# Tuning a minibinder against a DUF1330 protein

The surface this binder covers runs from a helix across neighbouring strands, mixing oily side chains with polar groups and lysines. It belongs to a DUF1330 domain-containing protein from Alphaproteobacteria, and the 63-residue minibinder meets it with its second helix.

Target sequence: MSALFISRVTIKDQAKFQEYLRLSKELASKYGAKLLGSGNTPRALSGSHAPHQLAVVVSFPSMDELDRWHDSEDYQALIPLRQDASDQEITVYQMAN

Starting binder: SEELEALLQQYEETKEEYERYKEIVKQGGDEEAERIHQNLGVILFLLGMQIADVIKEEAEAAQ

Here is the predicted structure of the unmutated complex.
């Protein structure tokens, strides 16, 4: 069963954020990740959430692969760059069969 | 492929809007115009990565 990764992003440094995207995508692809798409100009139709600029949507083949990627030493080493580049609210979902 | 053609079309449309906002910002756009320009730049970068993925996947499928 696949897993879904959704990040709501506010950019602090565009060049650093693009570097983070390049590095994190290269790493995540080793765990079967696929960039499903992105969106900008967020508009709430219901509920509330922190303000943000864009969203990124990624799938993984399973929650296990997503967890292995997120907990990997290589990804954990990217977190300082992620935090320098952006503020991200990341939510993951176990997809229905 | 249809998937690649759709992504390339999205890229071209986004690039046109990106260039339009680049000009608006250059001529004294406000903070919102600057933010839209920044967002479009990031979206072009993400579309580029999706396009590269599709090209790689289609090349691997042809082996």

Every structure and outcome here is a model's prediction, unverified by measurement. Each round makes several swaps in the parent sequence, the best design so far. Residues belong to the binder unless marked as the target's.

## What do p.Val42Thr and p.Glu57Asp do?

Predicted affinity is about the same, so the parent sequence stays. Val42 nestles against target Ile11, Gln14, Phe17 and Leu54; the similarly shaped but more polar threonine keeps Ile11 and Phe17. Asp57 preserves the salt bridge to target Lys34.

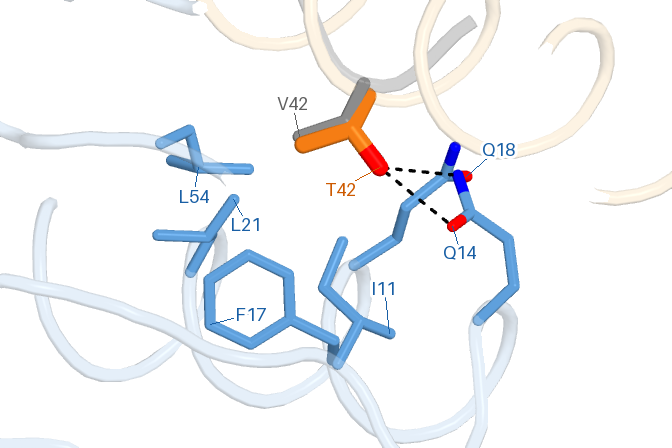
The p.Val42Thr swap near target Ile11 and Phe17, with the old side chain gray, the new orange and target residues blue. The close-ups each come from a single predicted structure, whose polar contacts are dashed; the text counts only contacts that most of the models share.

## How do p.Val42Lys, p.Phe45Asn and p.Glu57Asp fare?

This variant scores far below the parent sequence and cannot be placed reliably. Lysine brings charge to Val42's oily site, while asparagine replaces the ring lying against target Gln18 and Leu21. Since Asp57 was tolerated before, these two are the likelier culprits.

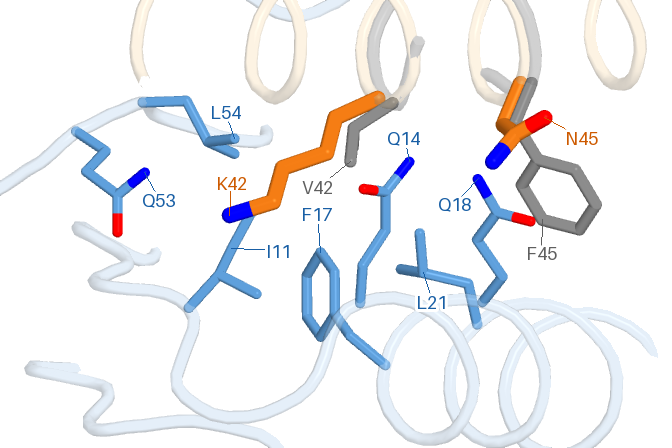
The p.Val42Lys and p.Phe45Asn swaps overlaid on the earlier pose, near target Phe17 and Leu21.

## What about p.Asn39His, p.Ile43Met and p.Asp53Trp?

By the model, binding is less likely, and the placement is uncertain. Asn39 had hydrogen-bonded to target Gln53, and Ile43 had covered target Ser38 through Asn40. Tryptophan cannot reproduce Asp53's salt bridge to target Lys25, one plausible cost.

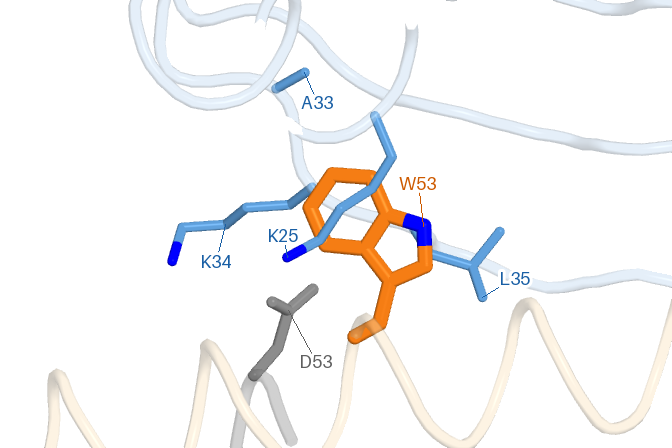
The p.Asp53Trp swap near target Lys25 and Lys34.

## Where do p.Asn39Tyr, p.Ile43Gln and p.Phe45Thr lead?

Predicted affinity is lower, with no dependable structure to inspect. Tyrosine puts a bulky ring where Asn39 met target Gln53. The other swaps make hydrophobic contact residues polar, which may make them harder to bury.

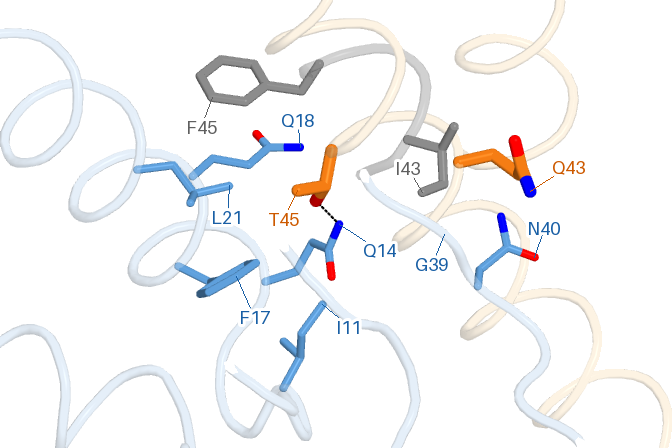
The p.Phe45Thr and p.Ile43Gln swaps near target Leu21 and Asn40.

## What comes of p.Arg35Gln, p.Gln38Met and p.Met49Phe?

The trio scores above the parent sequence and is carried forward. Where Met49 reached only target Lys25, the broader Phe49 also covers Leu21 and Arg22, possibly burying more of that helix. Met38 stays against target Ile11 and Gln14 but gives up a hydrogen bond to target Gln53, while Gln35 gains one.

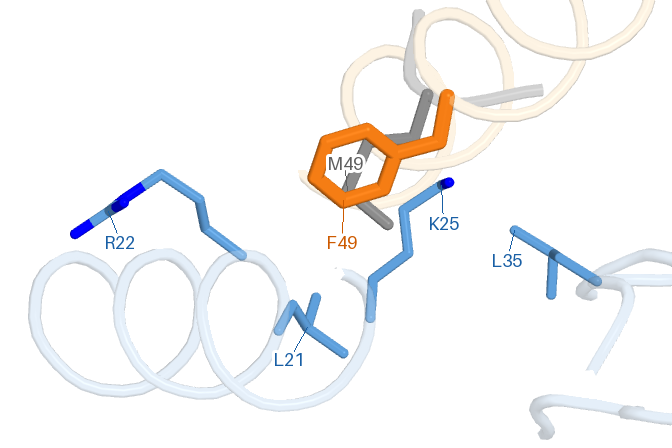
The p.Met49Phe swap near target Leu21, Arg22 and Lys25.

## How do p.Gln35Arg, p.Ile43Asp and p.Glu57Lys play out?

Predicted affinity is far lower, and no reliable arrangement emerges. Arg35 merely restores the starting residue, so suspicion falls elsewhere: Asp43 puts charge on the contact face, and Lys57 may repel target Lys34.

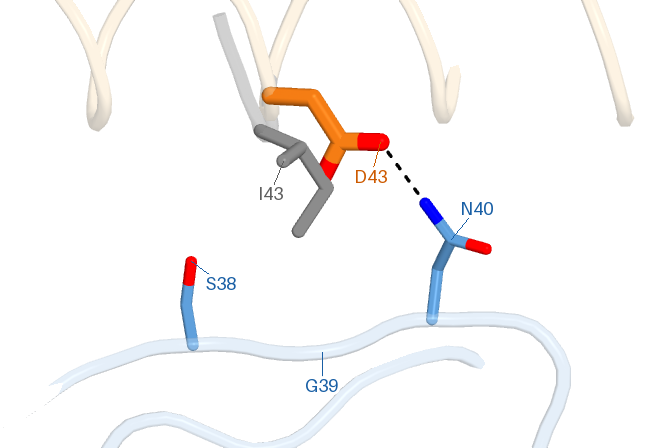
The p.Ile43Asp swap near target Ser38, Gly39 and Asn40.

## What follows from p.Ile36Gln and p.Val42Ala?

The model finds this design more likely to bind, and it becomes the parent sequence. Ala42 lets go of target Ile11 but keeps Phe17, while Gln36 grazes target Asn40 and Thr41, where isoleucine made no lasting contact.

The smaller alanine may let the helix settle closer: Gln35 now hydrogen-bonds to the backbone of target Ile11, Ile43 reaches target Leu54, and Phe45 reaches target Arg22.

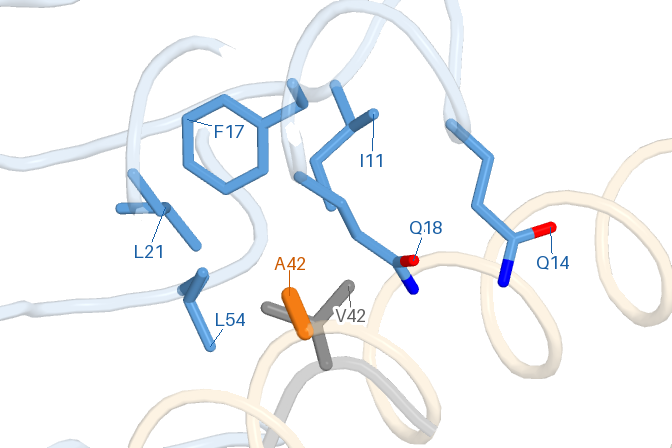
The p.Val42Ala swap near target Ile11, Phe17 and Leu54.

## What do p.Gln35Lys, p.Gln36Asn and p.Glu57Tyr change?

The result scores below the parent sequence. None of the new residues holds a steady contact. Losing Gln35's bond to the target backbone and Glu57's salt bridge to target Lys34 could explain the drop.

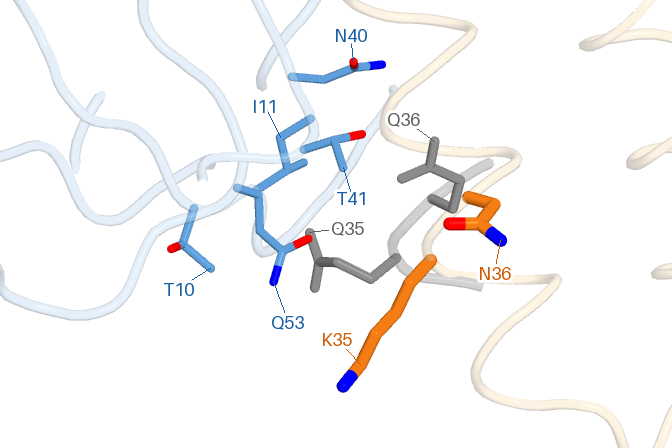
The p.Gln35Lys and p.Gln36Asn swaps near target Ile11, Asn40 and Gln53.

## And p.Gln35Phe, p.Phe45Glu and p.Glu57Asp?

Predicted affinity is lower, despite some new contacts elsewhere. Phe35 cannot make glutamine's hydrogen bond and only skims target Gln53. Glu45 still meets target Gln18 and Leu21, perhaps an awkward place for charge, and both it and Phe49 lose target Arg22. Asp57 keeps the salt bridge.

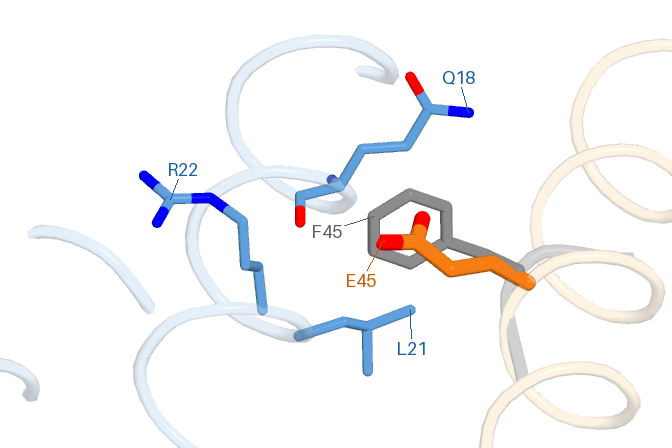
The p.Phe45Glu swap near target Gln18, Leu21 and Arg22.

## How do p.Gln36Thr, p.Asn39Gln and p.Gln50Thr compare?

They score far below the parent sequence. Gln50 had rested on target Leu35 and hydrogen-bonded to the backbone of target Leu36; threonine, probably too short, only brushes Leu35. Gln39 engages target Asn40 and Gln53 more fully, but Thr36 loses touch, Gln35 loses its backbone bond, and Ile43 leaves target Leu54.

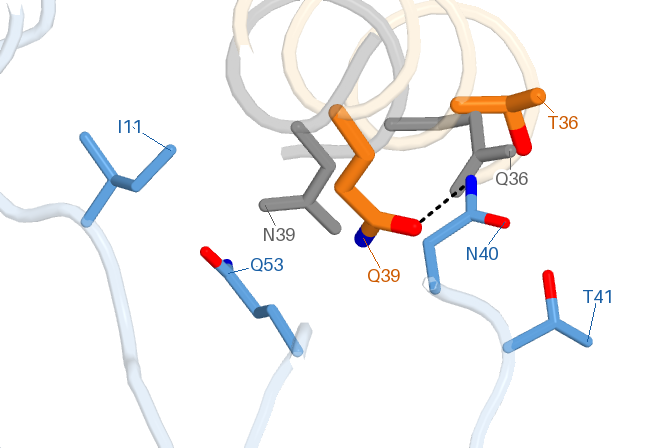
The p.Asn39Gln and p.Gln36Thr swaps near target Asn40 and Gln53.

## What happens with p.Leu40Ala, p.Phe45Pro and p.Gln50Glu?

Binding is far less likely by the model, which cannot settle on a placement. Leu40 had only grazed target Asn40. Proline probably disrupts the binding helix, and glutamate lacks the amide hydrogen that Gln50 can donate to the target backbone.

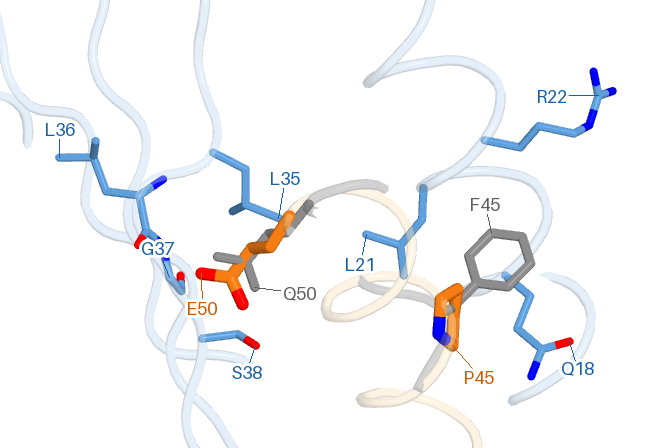
The p.Gln50Glu and p.Phe45Pro swaps near target Leu21, Leu35 and Leu36.

## What is the effect of p.Gln36Asn and p.Leu40Trp?

The pair scores about level with the parent sequence and is not kept. The large Trp40 leans more fully on target Asn40 than leucine did, while Asn36 loses glutamine's faint contacts. This edge seems tolerant.

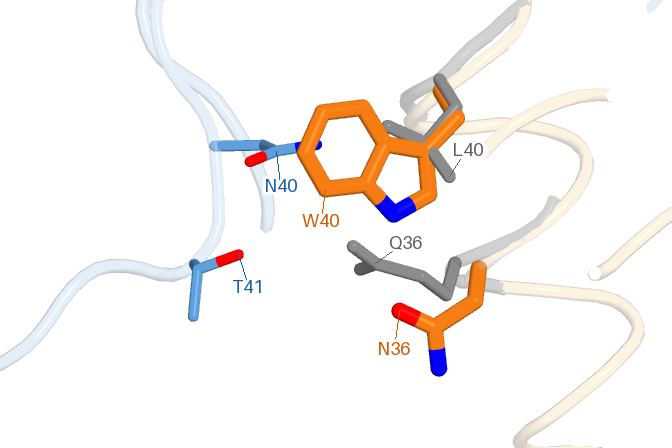
The p.Leu40Trp and p.Gln36Asn swaps near target Asn40 and Thr41.

## What about p.His37Phe, p.Phe45Val and p.Gly48Glu?

Predicted affinity is higher, and all three join the parent sequence. The contacts do not explain why: Phe37 brushes target Gln14 as histidine did, and Val45 keeps target Gln18 and Leu21 but loses Arg22. Glu48 makes no lasting contact, though replacing a flexible glycine may steady the helix.

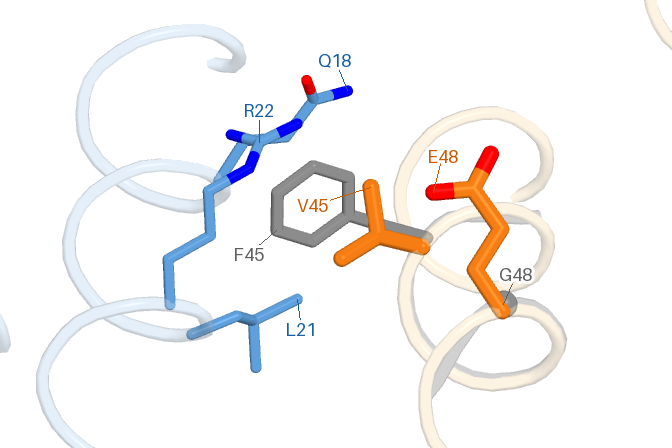
The p.Phe45Val and p.Gly48Glu swaps near target Gln18, Leu21 and Arg22.

## Where do p.Gln36Phe, p.Met38Tyr and p.Val45Ala lead?

This design scores far below the parent sequence. Phe36 settles against target Asn40, and Tyr38 retains methionine's partners. However, Ala45 scarcely reaches target Gln18 and Leu21, and Phe49 loses target Arg22, suggesting poorer coverage of the target helix.

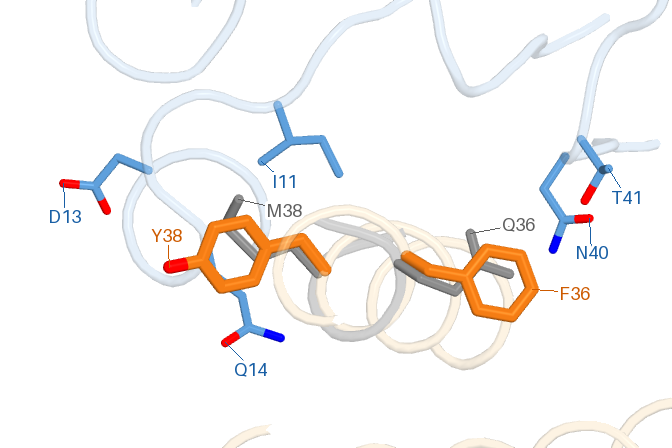
The p.Met38Tyr and p.Gln36Phe swaps near target Ile11, Gln14 and Asn40.

## What comes of p.Phe37Leu, p.Ala42Ser and p.Gln50Asp?

Predicted affinity is much lower. Leu37 and Ser42 keep their predecessors' contacts, although serine brings a hydroxyl to oily target Phe17. Asp50 loses the bond to target Leu36, while Gln35's backbone bond and Ile43's contact with target Leu54 also vanish. This echoes Thr50, suggesting that length matters here.

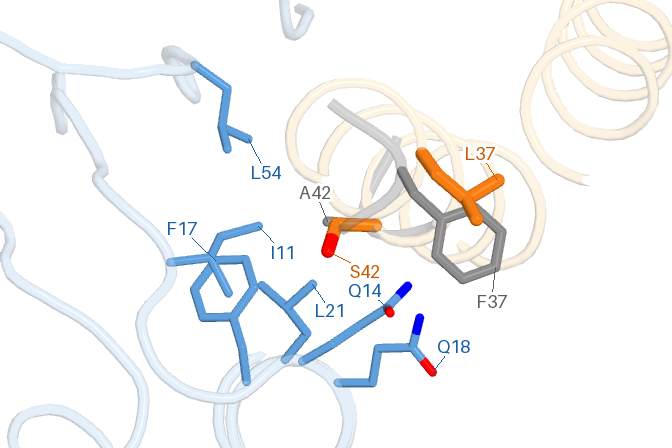
The p.Ala42Ser and p.Phe37Leu swaps near target Gln14 and Phe17.

## How do p.Lys22Glu, p.Glu31Ala and p.Val54Ala fare?

By the model, the variant is more likely to bind, so it becomes the parent sequence. Position 22 sits in the first helix and the others in the second, none in steady contact with the target before or after. Contacts offer no explanation, though alanine's preference for helices might help.

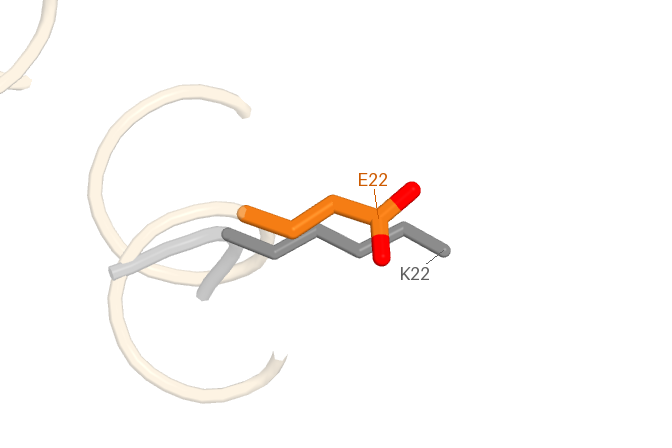
The p.Lys22Glu swap, with no target residue close enough to draw.

## What do p.Met38Arg, p.Val45Ile and p.Ala61Lys do?

Together they score far below the parent sequence. Yet Arg38 adds a hydrogen bond to the backbone of target Ile11, Ile45 adds target Arg22, and position 61 stays out of contact. The contacts leave the fall unexplained; partly burying arginine's charge is one possible cost.

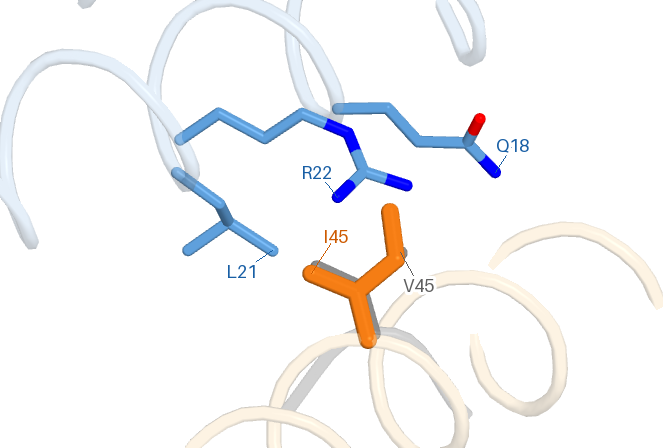
The p.Val45Ile swap near target Gln18, Leu21 and Arg22.

## What follows from p.Glu12Ala, p.Gln27Ala and p.Phe49Met?

Predicted affinity is lower. Both alanines lie in the first helix, off the interface, and Met49 meets the same target residues as phenylalanine: Leu21, Arg22, Lys25 and Leu35. A rigid ring may fit better, consistent with the earlier gain, though neither round isolates it.

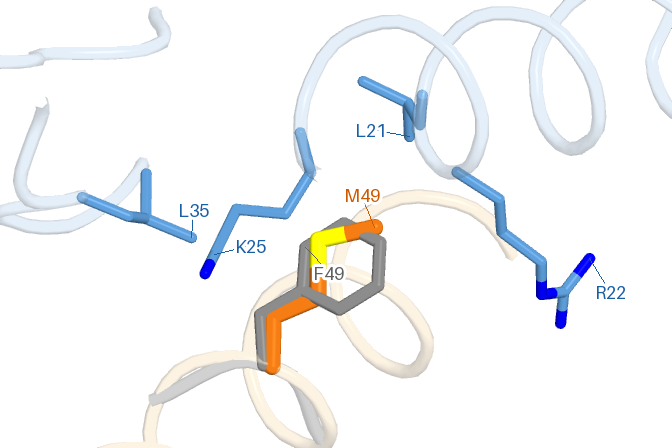
The p.Phe49Met swap near target Leu21, Lys25 and Leu35.

## How do p.Ala42Lys, p.Glu48Asp and p.Asp53Glu play out?

The model rates binding far less likely and gives no trustworthy structure. The acidic swaps preserve charge near target Arg22 and Lys25. Lysine is the stronger suspect, again putting a long, charged side chain at the site facing target Phe17.

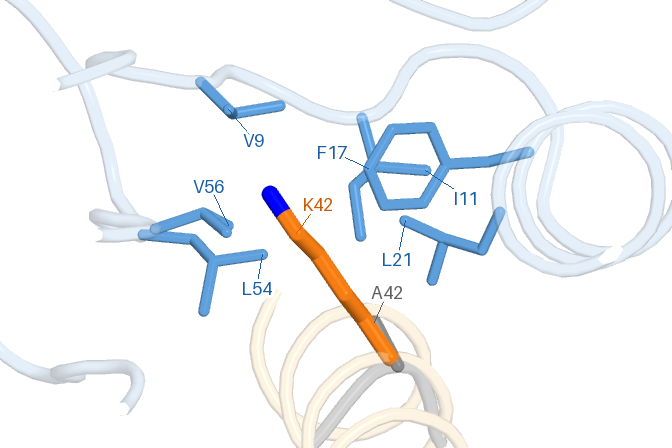
The p.Ala42Lys swap overlaid on the earlier pose, near target Ile11, Phe17 and Leu54.

## The resulting design

The best design comes from round 16, retains the swaps from rounds 5, 7 and 13, and scores far above the start.

Final binder: SEELEALLQQYEETKEEYERYEEIVKQGGDAEAEQQFMNLGAILVLLEFQIADAIKEEAEAAQ

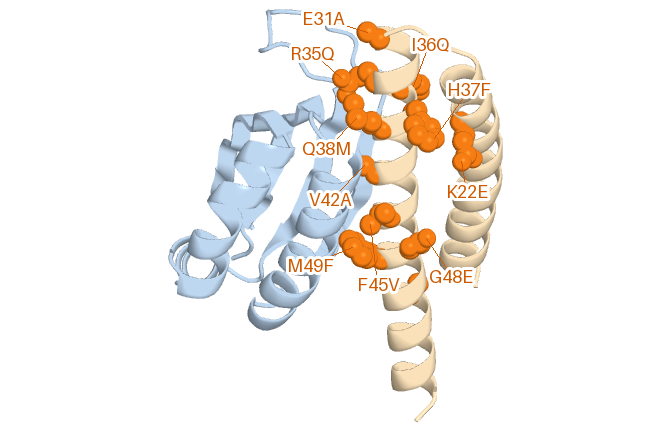
The final complex, target pale blue and binder pale orange, with side chains that differ from the start as orange spheres.

## What this target wants

The predictions favor a helix with a hydrophobic stripe: Met38 against target Ile11, a small Ala42 against target Phe17, Ile43 against target Leu54, and Val45, Leu46 and an aromatic Phe49 around target Leu21. Polar anchors flank it, with Gln35 and Gln50 hydrogen-bonding to the target backbone and Asp53 pairing with target Lys25.

Because swaps came in groups, individual preferences remain inferences. Still, the predictions favor avoiding charge at positions 38, 42, 43 and 45, proline within the binding helix, and shorter replacements for Gln50.